# Mutating an antibody Fv against a molybdopterin synthase subunit

The target was the molybdopterin synthase sulfur carrier subunit from Pseudomonadota: MIRILYFASLRERLGSDGETVSDAPGSVAALRAALAARGGDWQQAFAGDQRVLVAVNQEMADDASLLKDGDEVGFFPPVTGG

The starting Fv, with its heavy (H:) and light (L:) chains each numbered sequentially, was: VH: EVQLVESGGGLVQPGGSLRLSCAASGFTLSGYDIHWVRQAPGKGLEWVASIRSSIDATYYADSVKGRFTISADTSKNTAYLQMNSLRAEDTAVYYCARLPFLFYPDYDESHAYWGQGTLVTVSS VL: DIQMTQSPSSLSASVGDRVTITCRASQSINNYVAWYQQKPGKAPKLLIYSTSNLQSGVPSRFSGSRSGTDFTLTISSLQPEDFATYYCQQNYRGLVTFGQGTKVEIK

A model of the two together, with the target as the first chain:
């Protein structure tokens, strides 16, 4: 089970503060792909050109990061000007 | 304007119970971590508990595990601290706070907000 | 639990002095430290977040730094309004610990 948190303007774009996913994808990349596959706002956020930032267990991470049961994943919009 | 207002403090006997409330305004409580932090008279700050209500995750200091329960009612935008089996060393001002996420320095998420505190006195 | 050992517990200094306050973490905690100022009868006020980032509206005489597990708050030129108690706070992986506090007395 993976717990997902959406931060800052991403909460408003998705209409969600967070959710729980029962099957842990093997990596952040797999999780992004699963979220984007929902279409709509998720597709626009996660499949777009501008990378949504990610943290795993409250440490900044990247797409190669592995995920296991019990992990917490946070998604953040890109920092303005960066 | 972001505000946190604590209520529910008072005088209680050892072994008793008390429920504190933290009413949030100016932001949606479920989008943030809400913390209880206490300060005994003349002493320093001690973190007590926190909640991530969007995923129903709760965390406790060892000193209160098994005795205190943090919860939230998102429909009222309010967090609670249920305190059971109270002891004299639980006497303190209890602050409700929204603390910054230190792993992600976003301007909106980098602010700290504290209530004014509510006094809990545990005495015979 | 991660311990934050703060020193000194109190100090007395004159207006214009450089003041340093140190917190040592009991393990590696990345840069996930904040510093707060608290005046009597008031809630704490955030000064520094994520080790070295100055909060908006905080005077530039306040700064933060890190060396390994040692974190330092510096006041470059102490002012009369800086009379207060200062706390470090860590938030590594969701657990929160405060240092014991440092009371700064002027004169």
């Amino acid at each position: 089970m993976i717990r997902i948190l959406y931060f800052a303007s991403l909460r408003e774009r998705l209409g969600s503060d967070g959710e729980t996913v029962s099957d842990a994808p093997g990596s952040v990349a797999a999780l992004r792909a699963a979220l984007a596959a929902r279409g709509g706002d998720w597709q626009q956020a996660f499949a777009g050109d501008q990378r949504v930032l990610v943290a795993v267990n409250q440490e900044m991470a990247d797409d190669a990061s592995l995920l296991k049961d019990g992990d917490e994943v946070g998604f953040f919009p890109p920092v303005t000007g960066g | 304007e972001v505000q946190l207002v604590e209520s529910g403090g008072g005088l209680v006997q050892p072994g008793g119970s008390l429920r504190l409330s933290c009413a949030a305004s100016g932001f949606t409580l479920s989008g943030y971590d809400i913390h209880w932090v206490r300060q005994a008279p003349g002493k320093g700050l001690e973190w007590v508990a926190s909640i991530r209500s969007s995923i129903d995750a709760t965390y406790y200091a060892d000193s209160v595990k098994g005795r205190f329960t943090i919860s939230a009612d998102t429909s009222k935008n309010t967090a609670y601290l249920q305190m059971n089996s109270l002891r004299a060393e639980d006497t303190a001002v209890y602050y409700c706070a929204r603390l910054p996420f230190l792993f992600y320095p976003d301007y909106d998420e980098s602010h700290a907000y504290w209530g004014q505190g509510t006094l809990v006195t545990v005495s015979s | 639990d991660i311990q934050m050992t703060q020193s000194p517990s109190s100090l007395s200094a004159s207006v214009g002095d450089r003041v340093t306050i140190t917190c040592r973490a009991s393990q590696s905690i990345n840069n996930y430290v904040a510093w707060y100022q608290q005046k009597p009868g008031k809630a704490p006020k955030l000064l520094i977040y994520s080790t070295s980032n100055l909060q908006s509206g905080v005077p530039s005489r306040f700064s933060g730094s890190r060396s390994g597990t040692d974190f330092t708050l510096t006041i470059s030129s102490l002012q009369p309004e800086d009379f207060a108690t200062y706390y470090c706070q860590q938030n590594y992986r969701g657990l929160v610990t405060f240092g014991q506090g440092t009371k700064v007395e002027i004169k």

Every structure and binding effect described here was computed, and none was measured.

Trial 1. The starting design, as the first parent, received H:tyrosine 59 to histidine, H:aspartate 106 to tyrosine and L:tyrosine 92 to arginine. On the target, whose residues carry no prefix, H:Tyr59 had grazed Arg3 and Glu72, H:Asp106 had grazed Ala8, and L:Tyr92 had packed against and hydrogen-bonded to Glu59. With these mutations applied, predicted binding went down. The variant could not be placed reliably, leaving the cause unclear, and the parent stayed.

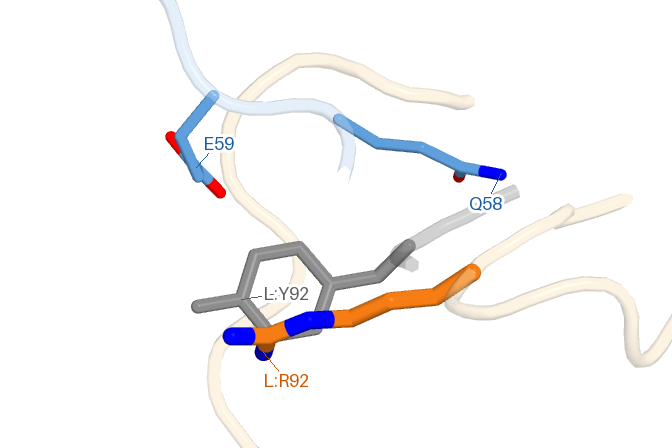
L:tyrosine 92 to arginine near Gln58 and Glu59, with the old side chain gray, the new one orange and target residues blue. The close-ups each come from a single predicted structure, whose polar contacts are dashed; the text counts only contacts that most of the models share.

Trial 2. H:aspartate 108 to glutamate lengthened a CDR-H3 side chain that had no stable contact with the target. When it came to this mutation, modelled binding got better, and the variant became the parent. The glutamate only brushed Thr80, but neighboring H:Tyr107 gained a backbone-to-backbone hydrogen bond with Thr80 and packing against Gly81, while H:Arg52 met Gln58. The benefit was probably indirect, arising from how the loop settled.

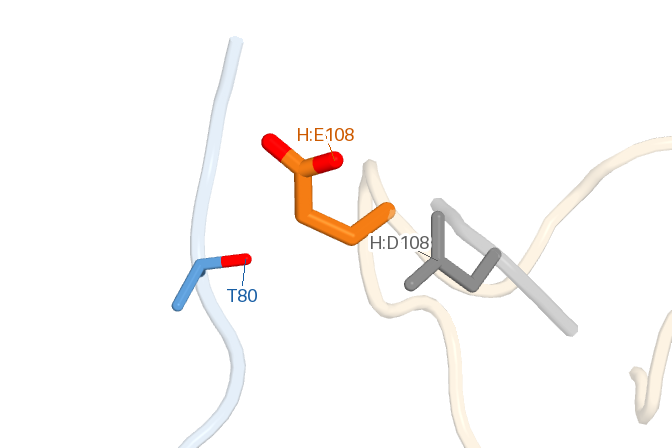
H:aspartate 108 to glutamate beside the target's Thr80.

Trial 3. L:arginine 93 to leucine replaced the CDR-L3 residue that formed a salt bridge with Glu59. Following this mutation, the Fv was predicted to bind more weakly, and the parent was kept. No dependable pose emerged. Leucine cannot pair with a carboxylate, so in this parent it presumably gave up the bridge without enough in return.

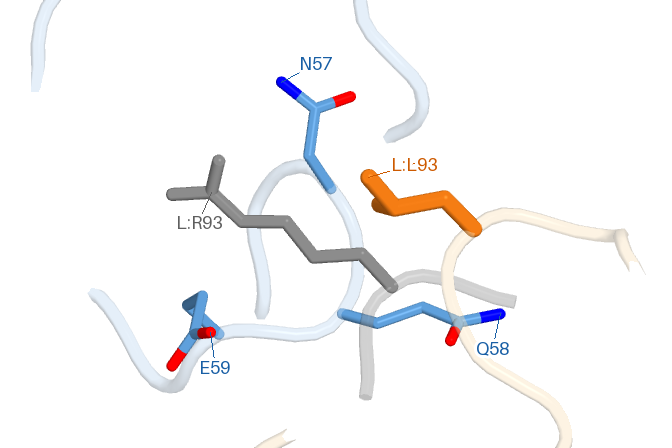
L:arginine 93 to leucine with the target's Asn57, Gln58 and Glu59.

Trial 4. This trial combined H:serine 30 to leucine, H:arginine 52 to histidine and H:glutamate 108 to glutamine. The serine had hydrogen-bonded to Asp17, the arginine had paired with Glu72 while lying against Leu5 and Gln58, and the glutamate had brushed Thr80. Against the parent, the variant was computed to be far worse and was dropped. Its placement was uncertain, though leucine's inability to hydrogen-bond and histidine's shorter reach may have contributed.

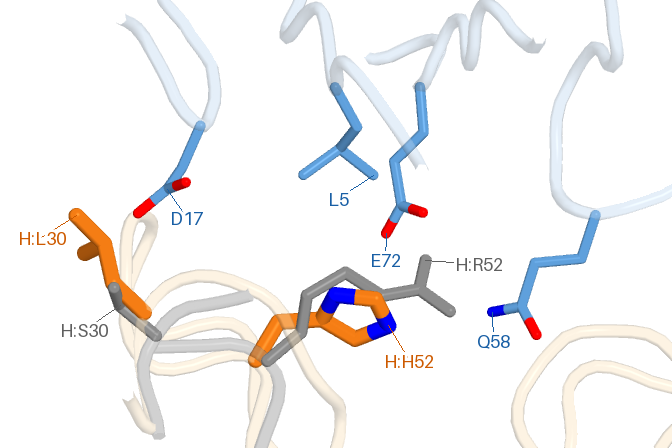
H:arginine 52 to histidine and H:serine 30 to leucine, laid onto the parent's pose near Leu5, Asp17, Gln58 and Glu72.

Trial 5. L:asparagine 91 to aspartate put a charge on a residue that only skimmed Gln58. With this mutation applied, predicted binding stayed about flat, so the parent remained. The aspartate skimmed Gln58 too. H:Phe103 gained packing against Met60, while H:Arg52 and L:Gly94 lost their respective packing and hydrogen bond with Gln58, changes that may have canceled out.

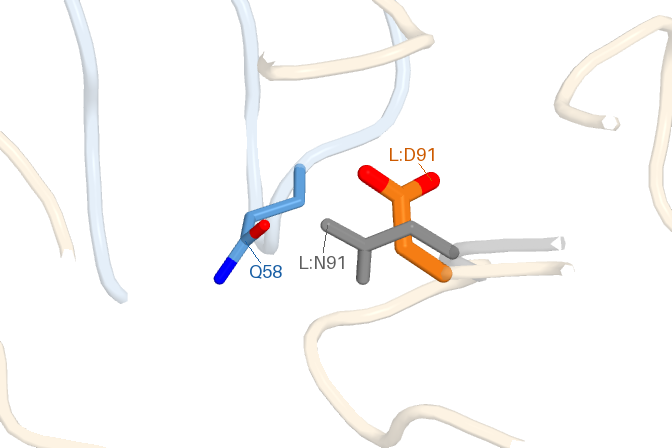
L:asparagine 91 to aspartate beside the target's Gln58.

Trial 6. The mutations were H:tyrosine 59 to arginine, H:tyrosine 107 to asparagine and L:glycine 94 to serine. In the parent, H:Tyr59 hydrogen-bonded to Gln58 and Glu72, H:Tyr107 held the target's tail from Thr80 to Gly82, and the L:Gly94 backbone bonded to Gln58. As for modelled binding, it got worse, and the set was discarded. The serine added a hydrogen bond to Gln58, but both new heavy-chain residues disengaged and H:Arg52 lost its salt bridge to Glu72. Those losses probably outweighed the gains.

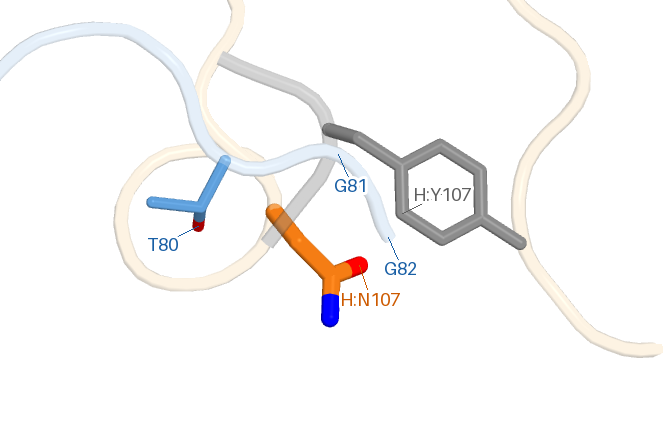
H:tyrosine 107 to asparagine with the target's Thr80, Gly81 and Gly82.

Trial 7. H:serine 30 to glutamate came with H:tyrosine 32 to arginine and L:glycine 94 to methionine. The old residues had hydrogen-bonded to Asp17, Arg11 and Gln58, respectively. Following these mutations, the Fv was expected to bind far more weakly, and the parent stood. There was no trustworthy pose to inspect, but repulsion was a plausible cause, since glutamate would have faced the acidic Asp17 and arginine the basic Arg11.

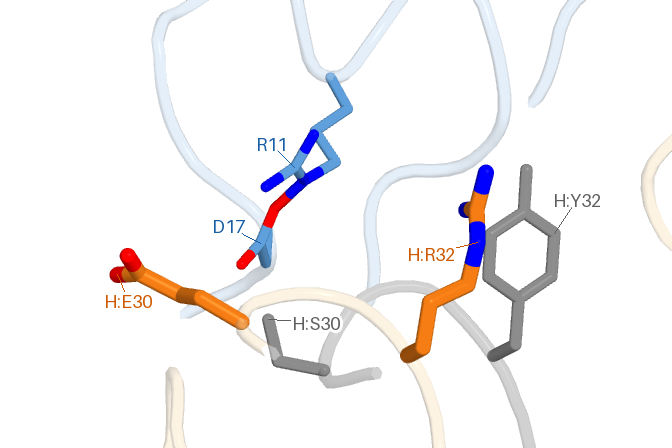
H:tyrosine 32 to arginine and H:serine 30 to glutamate near the target's Arg11 and Asp17.

Trial 8. This variant carried H:arginine 52 to leucine, L:tyrosine 32 to tryptophan and L:glycine 94 to aspartate. H:Arg52 had contacted Leu5, Gln58 and Glu72, L:Tyr32 had rested on Glu59 and bonded to the Met60 backbone, and L:Gly94 had bonded to Gln58. Compared with the parent, it was far worse in the prediction and was set aside. Its pose was unresolved. Removing a positive charge and adding a negative one may have suited the acidic Glu59 and Glu72 poorly.

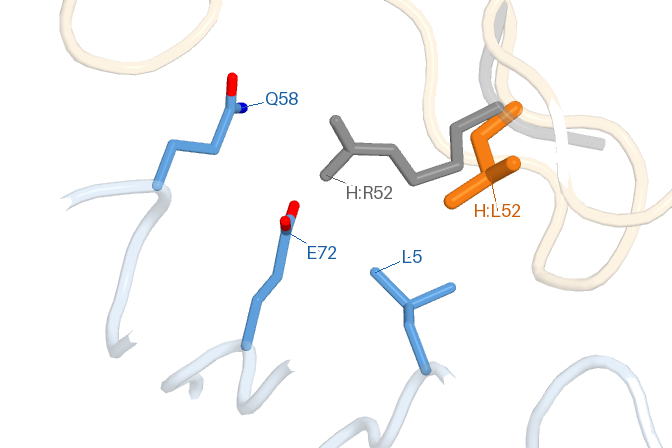
H:arginine 52 to leucine, laid onto the parent's pose beside Leu5, Gln58 and Glu72.

Trial 9. CDR-H2 received H:serine 54 to histidine, H:isoleucine 55 to glutamine and H:tyrosine 59 to glutamate. The serine had touched Asp17, the isoleucine had covered Arg3, Leu5 and Glu72, and the tyrosine had bonded to Gln58 and Glu72. With these applied, computed binding stayed roughly level, and the parent was retained. The histidine and glutamine hydrogen-bonded to the backbones of Asp17 and Ile4, respectively, but the glutamate found no lasting partner. Gains and losses apparently balanced.

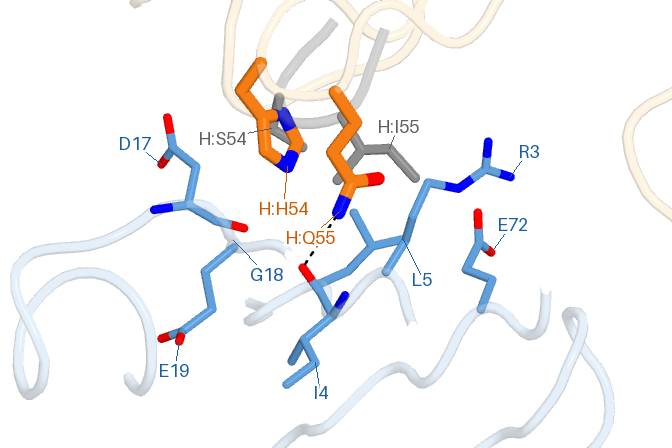
H:isoleucine 55 to glutamine and H:serine 54 to histidine among the target's Arg3, Ile4, Leu5, Asp17 and Gly18.

Trial 10. H:glutamate 109 to tyrosine replaced a CDR-H3 residue that lay against Ala8 and formed a salt bridge with Arg11. When it came to predicted binding, it stayed about where it was, and the mutation was not kept. The tyrosine packed against Phe7 and Ala8 and bonded to the Ala8 backbone. H:Glu108 took over the pairing with Arg11, while H:Tyr32 let go of that arginine, suggesting an even trade.

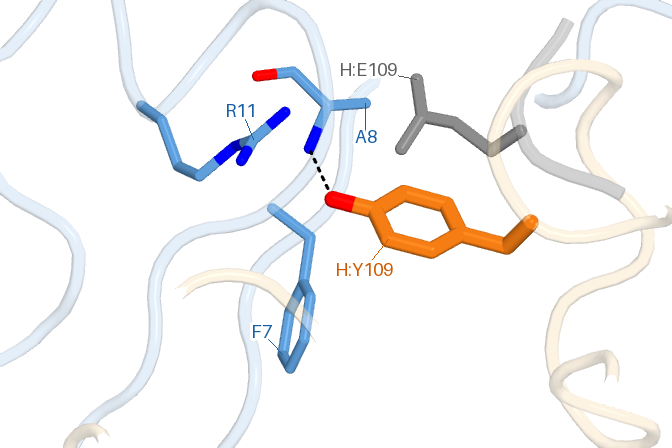
H:glutamate 109 to tyrosine with the target's Phe7, Ala8 and Arg11.

Trial 11. The mutations were H:serine 30 to asparagine, H:arginine 52 to serine and H:phenylalanine 103 to isoleucine. H:Ser30 had bonded to Asp17, H:Arg52 had bridged to Glu72, and H:Phe103 had nestled against Ala55, Gln58 and Phe76. Following these changes, the Fv was modelled as binding far more weakly, and none was kept. No pose was convincing. The shorter side chains at H:52 and H:103 may have left gaps, but their effects could not be separated.

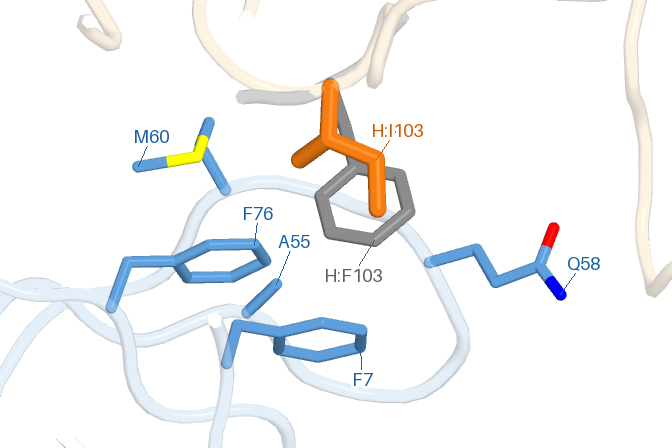
H:phenylalanine 103 to isoleucine among the target's Phe7, Ala55, Gln58, Met60 and Phe76.

Trial 12. H:isoleucine 55 to histidine was joined by H:aspartate 106 to glutamine and L:arginine 93 to tyrosine. The isoleucine had covered Arg3, Leu5 and Glu72, the aspartate had hydrogen-bonded to Thr80, and the arginine had paired with Glu59. Relative to the parent, which stayed, predicted binding was far worse. Disturbing three loops together may have been too much, although without a reliable pose no contact could be blamed.

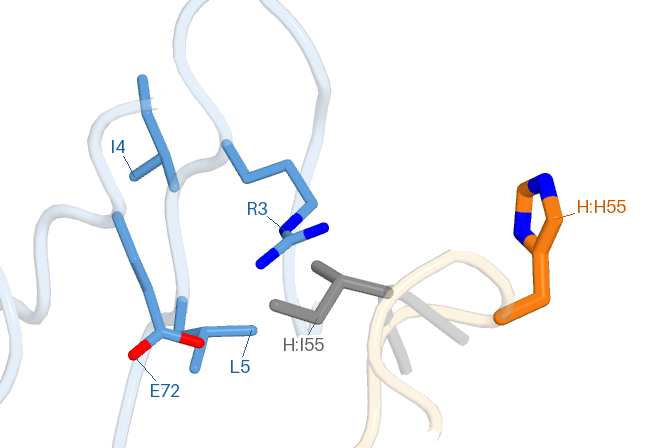
H:isoleucine 55 to histidine near the target's Arg3, Ile4, Leu5 and Glu72.

Trial 13. H:aspartate 106 to arginine reversed the charge of a residue that bonded to the backbone and side chain of Thr80. With this mutation applied, expected binding went down, and the aspartate was retained. The arginine merely grazed Val79, H:Tyr104 lost its packing there, and H:Tyr107 lost its hold on Thr80 and Gly81. A short hydrogen-bond acceptor seemed to help secure the target's tail in this pose.

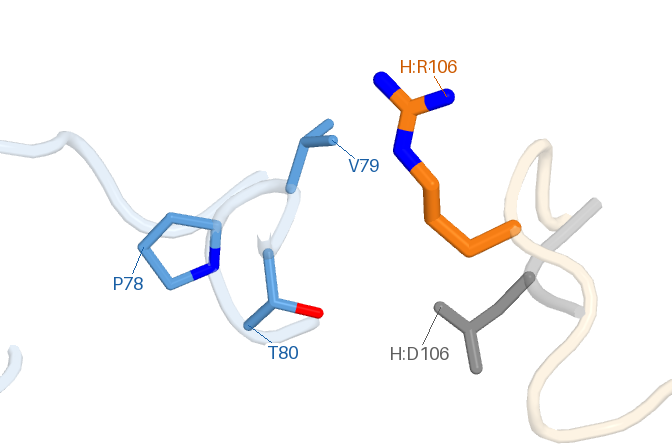
H:aspartate 106 to arginine beside the target's Pro78, Val79 and Thr80.

Trial 14. This trial made H:tyrosine 32 to tryptophan, H:tyrosine 59 to aspartate and H:tyrosine 104 to phenylalanine. The first tyrosine had hydrogen-bonded to Arg11, the second to Gln58 and Glu72, and the third to the Pro77 backbone. As for computed binding, it got worse, leaving the parent in place. The tryptophan still lay against Arg11 and the phenylalanine extended its packing to Leu53 and Met60, but all those hydrogen bonds vanished, as did the H:Arg52 salt bridge. Extra packing apparently could not replace the polar contacts.

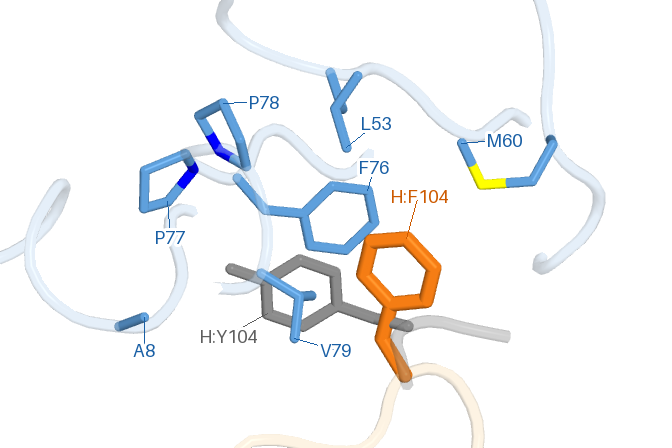
H:tyrosine 104 to phenylalanine among the target's Leu53, Met60, Phe76, Pro77 and Val79.

Trial 15. The mutations were H:serine 110 to glutamate in CDR-H3, L:isoleucine 29 to threonine in CDR-L1 and L:arginine 93 to leucine. Only the arginine had a stable target contact, its salt bridge with Glu59. Following these changes, the Fv was predicted to bind far more strongly, and it became the parent. The pose shifted: L:Leu93 packed against Asn57, Gln58 and Glu72 and bonded to Gln58 through its backbone, H:Ile55 reached Gly18, Glu19 and Thr20, and H:Arg52 lost its bridge to Glu72. The same leucine had hurt on its own in trial 3, so one or both companions probably enabled the new fit. Neither held the target, so the contacts did not explain how.

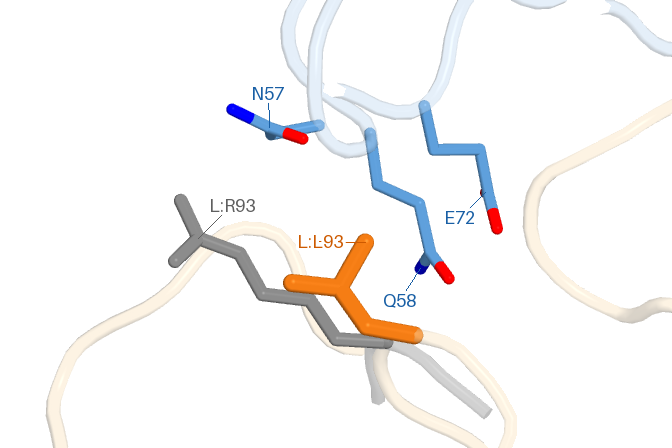
L:arginine 93 to leucine near Asn57, Gln58 and Glu72, with the earlier binder laid onto the variant's pose.

Trial 16. This variant carried H:tyrosine 32 to methionine, H:phenylalanine 103 to leucine and H:tyrosine 104 to asparagine. H:Tyr32 had bonded to Arg11, and H:Phe103 had touched Ala55, Gln58 and Glu59. H:Tyr104 had sat among Phe7, Gln58, Gly74 and Phe76, hydrogen-bonding to Glu72. Against the parent, modelled binding was far worse, and the variant was dropped. The pose moved again, the asparagine packed only against Met60, and H:Asp106 lost a salt bridge with Arg11. The leucine still found packing, but the smaller side chains probably filled this broad patch less well than the rings had.

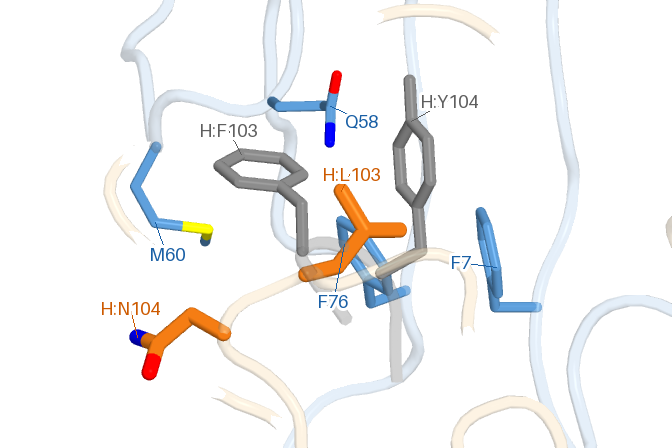
H:tyrosine 104 to asparagine and H:phenylalanine 103 to leucine near Phe7, Gln58, Met60 and Phe76, with the earlier binder laid onto the variant's pose.

Trial 17. H:phenylalanine 101 to isoleucine came with H:glutamate 109 to tyrosine and L:asparagine 91 to aspartate. The phenylalanine had leaned on Phe7, the glutamate by now had no stable partner, and the asparagine had skimmed Gln58. With these applied, predicted binding went up, giving a new parent. The isoleucine and aspartate kept their predecessors' contacts, while the tyrosine packed against Phe7 and Arg11. Asp17 lost its bond to H:Ser30 but gained bonds to H:Arg52 and H:Ser54. Unlike in trial 10, the tyrosine displaced no salt bridge, which may have helped, though the gain belonged to the set as a whole.

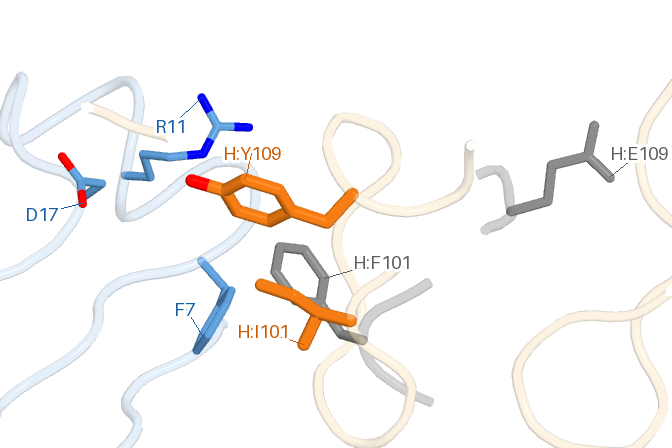
H:phenylalanine 101 to isoleucine and H:glutamate 109 to tyrosine with the target's Phe7, Arg11 and Asp17.

Trial 18. The mutations were H:glycine 31 to asparagine, H:proline 105 to valine and L:tyrosine 92 to glycine. The glycine had grazed Asp17, the proline had rested on Phe76, and the tyrosine had lain against Gln58. When it came to this set, computed binding got far worse, and the parent stayed. The variant could not be positioned with confidence. Losing a proline and introducing a glycine may have loosened CDR-H3 and CDR-L3 as well as removing packing.

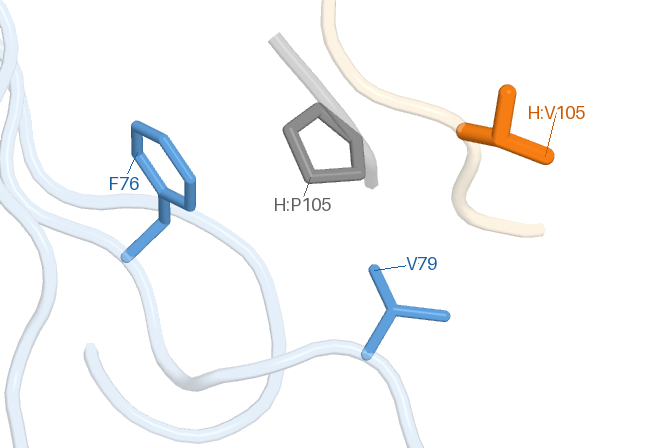
H:proline 105 to valine, laid onto the parent's pose beside Phe76 and Val79.

The best design came from trial 17 and also carried the mutations of trials 2 and 15. It had a confidently modelled interface and was predicted to bind far better than the start.

Its sequence was: VH: EVQLVESGGGLVQPGGSLRLSCAASGFTLSGYDIHWVRQAPGKGLEWVASIRSSIDATYYADSVKGRFTISADTSKNTAYLQMNSLRAEDTAVYYCARLPILFYPDYEYEHAYWGQGTLVTVSS VL: DIQMTQSPSSLSASVGDRVTITCRASQSTNNYVAWYQQKPGKAPKLLIYSTSNLQSGVPSRFSGSRSGTDFTLTISSLQPEDFATYYCQQDYLGLVTFGQGTKVEIK

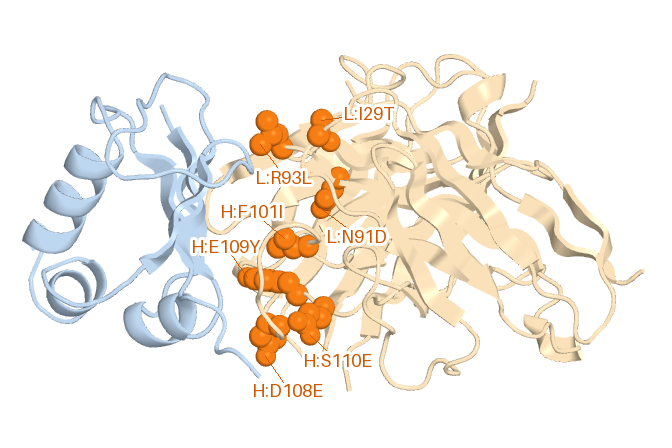
The whole final complex, with the target pale blue, the binder pale orange and side chains that differ from the start as orange spheres.

The predictions favored a hydrophobic, largely aromatic CDR-H3 across the target's strands. H:Tyr104 was central, packing against Phe7, Gly74 and Phe76 while hydrogen-bonding to Glu72. Around it, H:Phe103 covered Ala55 and Gln58, H:Pro105 met Phe76, and H:Ile101 and H:Tyr109 met Phe7. L:Tyr92 and L:Leu93 added packing at the Gln58 loop, although the leucine was favored only alongside its companion mutations.

At the edges, the predictions favored complementary charges and hydrogen bonds: acidic H:Asp106 and H:Glu108 by Arg11, basic H:Arg52 and polar H:Ser54 by Asp17, and H:Tyr59 by Arg3, with H:Ile55 lying along Gly18 to Thr20. They disfavored arginine at H:106 and combinations that shrank the rings at H:103 and H:104, replaced H:Arg52 or L:Tyr92, or set like charges against Arg11 and Asp17. Most of those warnings came from grouped mutations, so they applied more firmly to the combinations than to any single residue.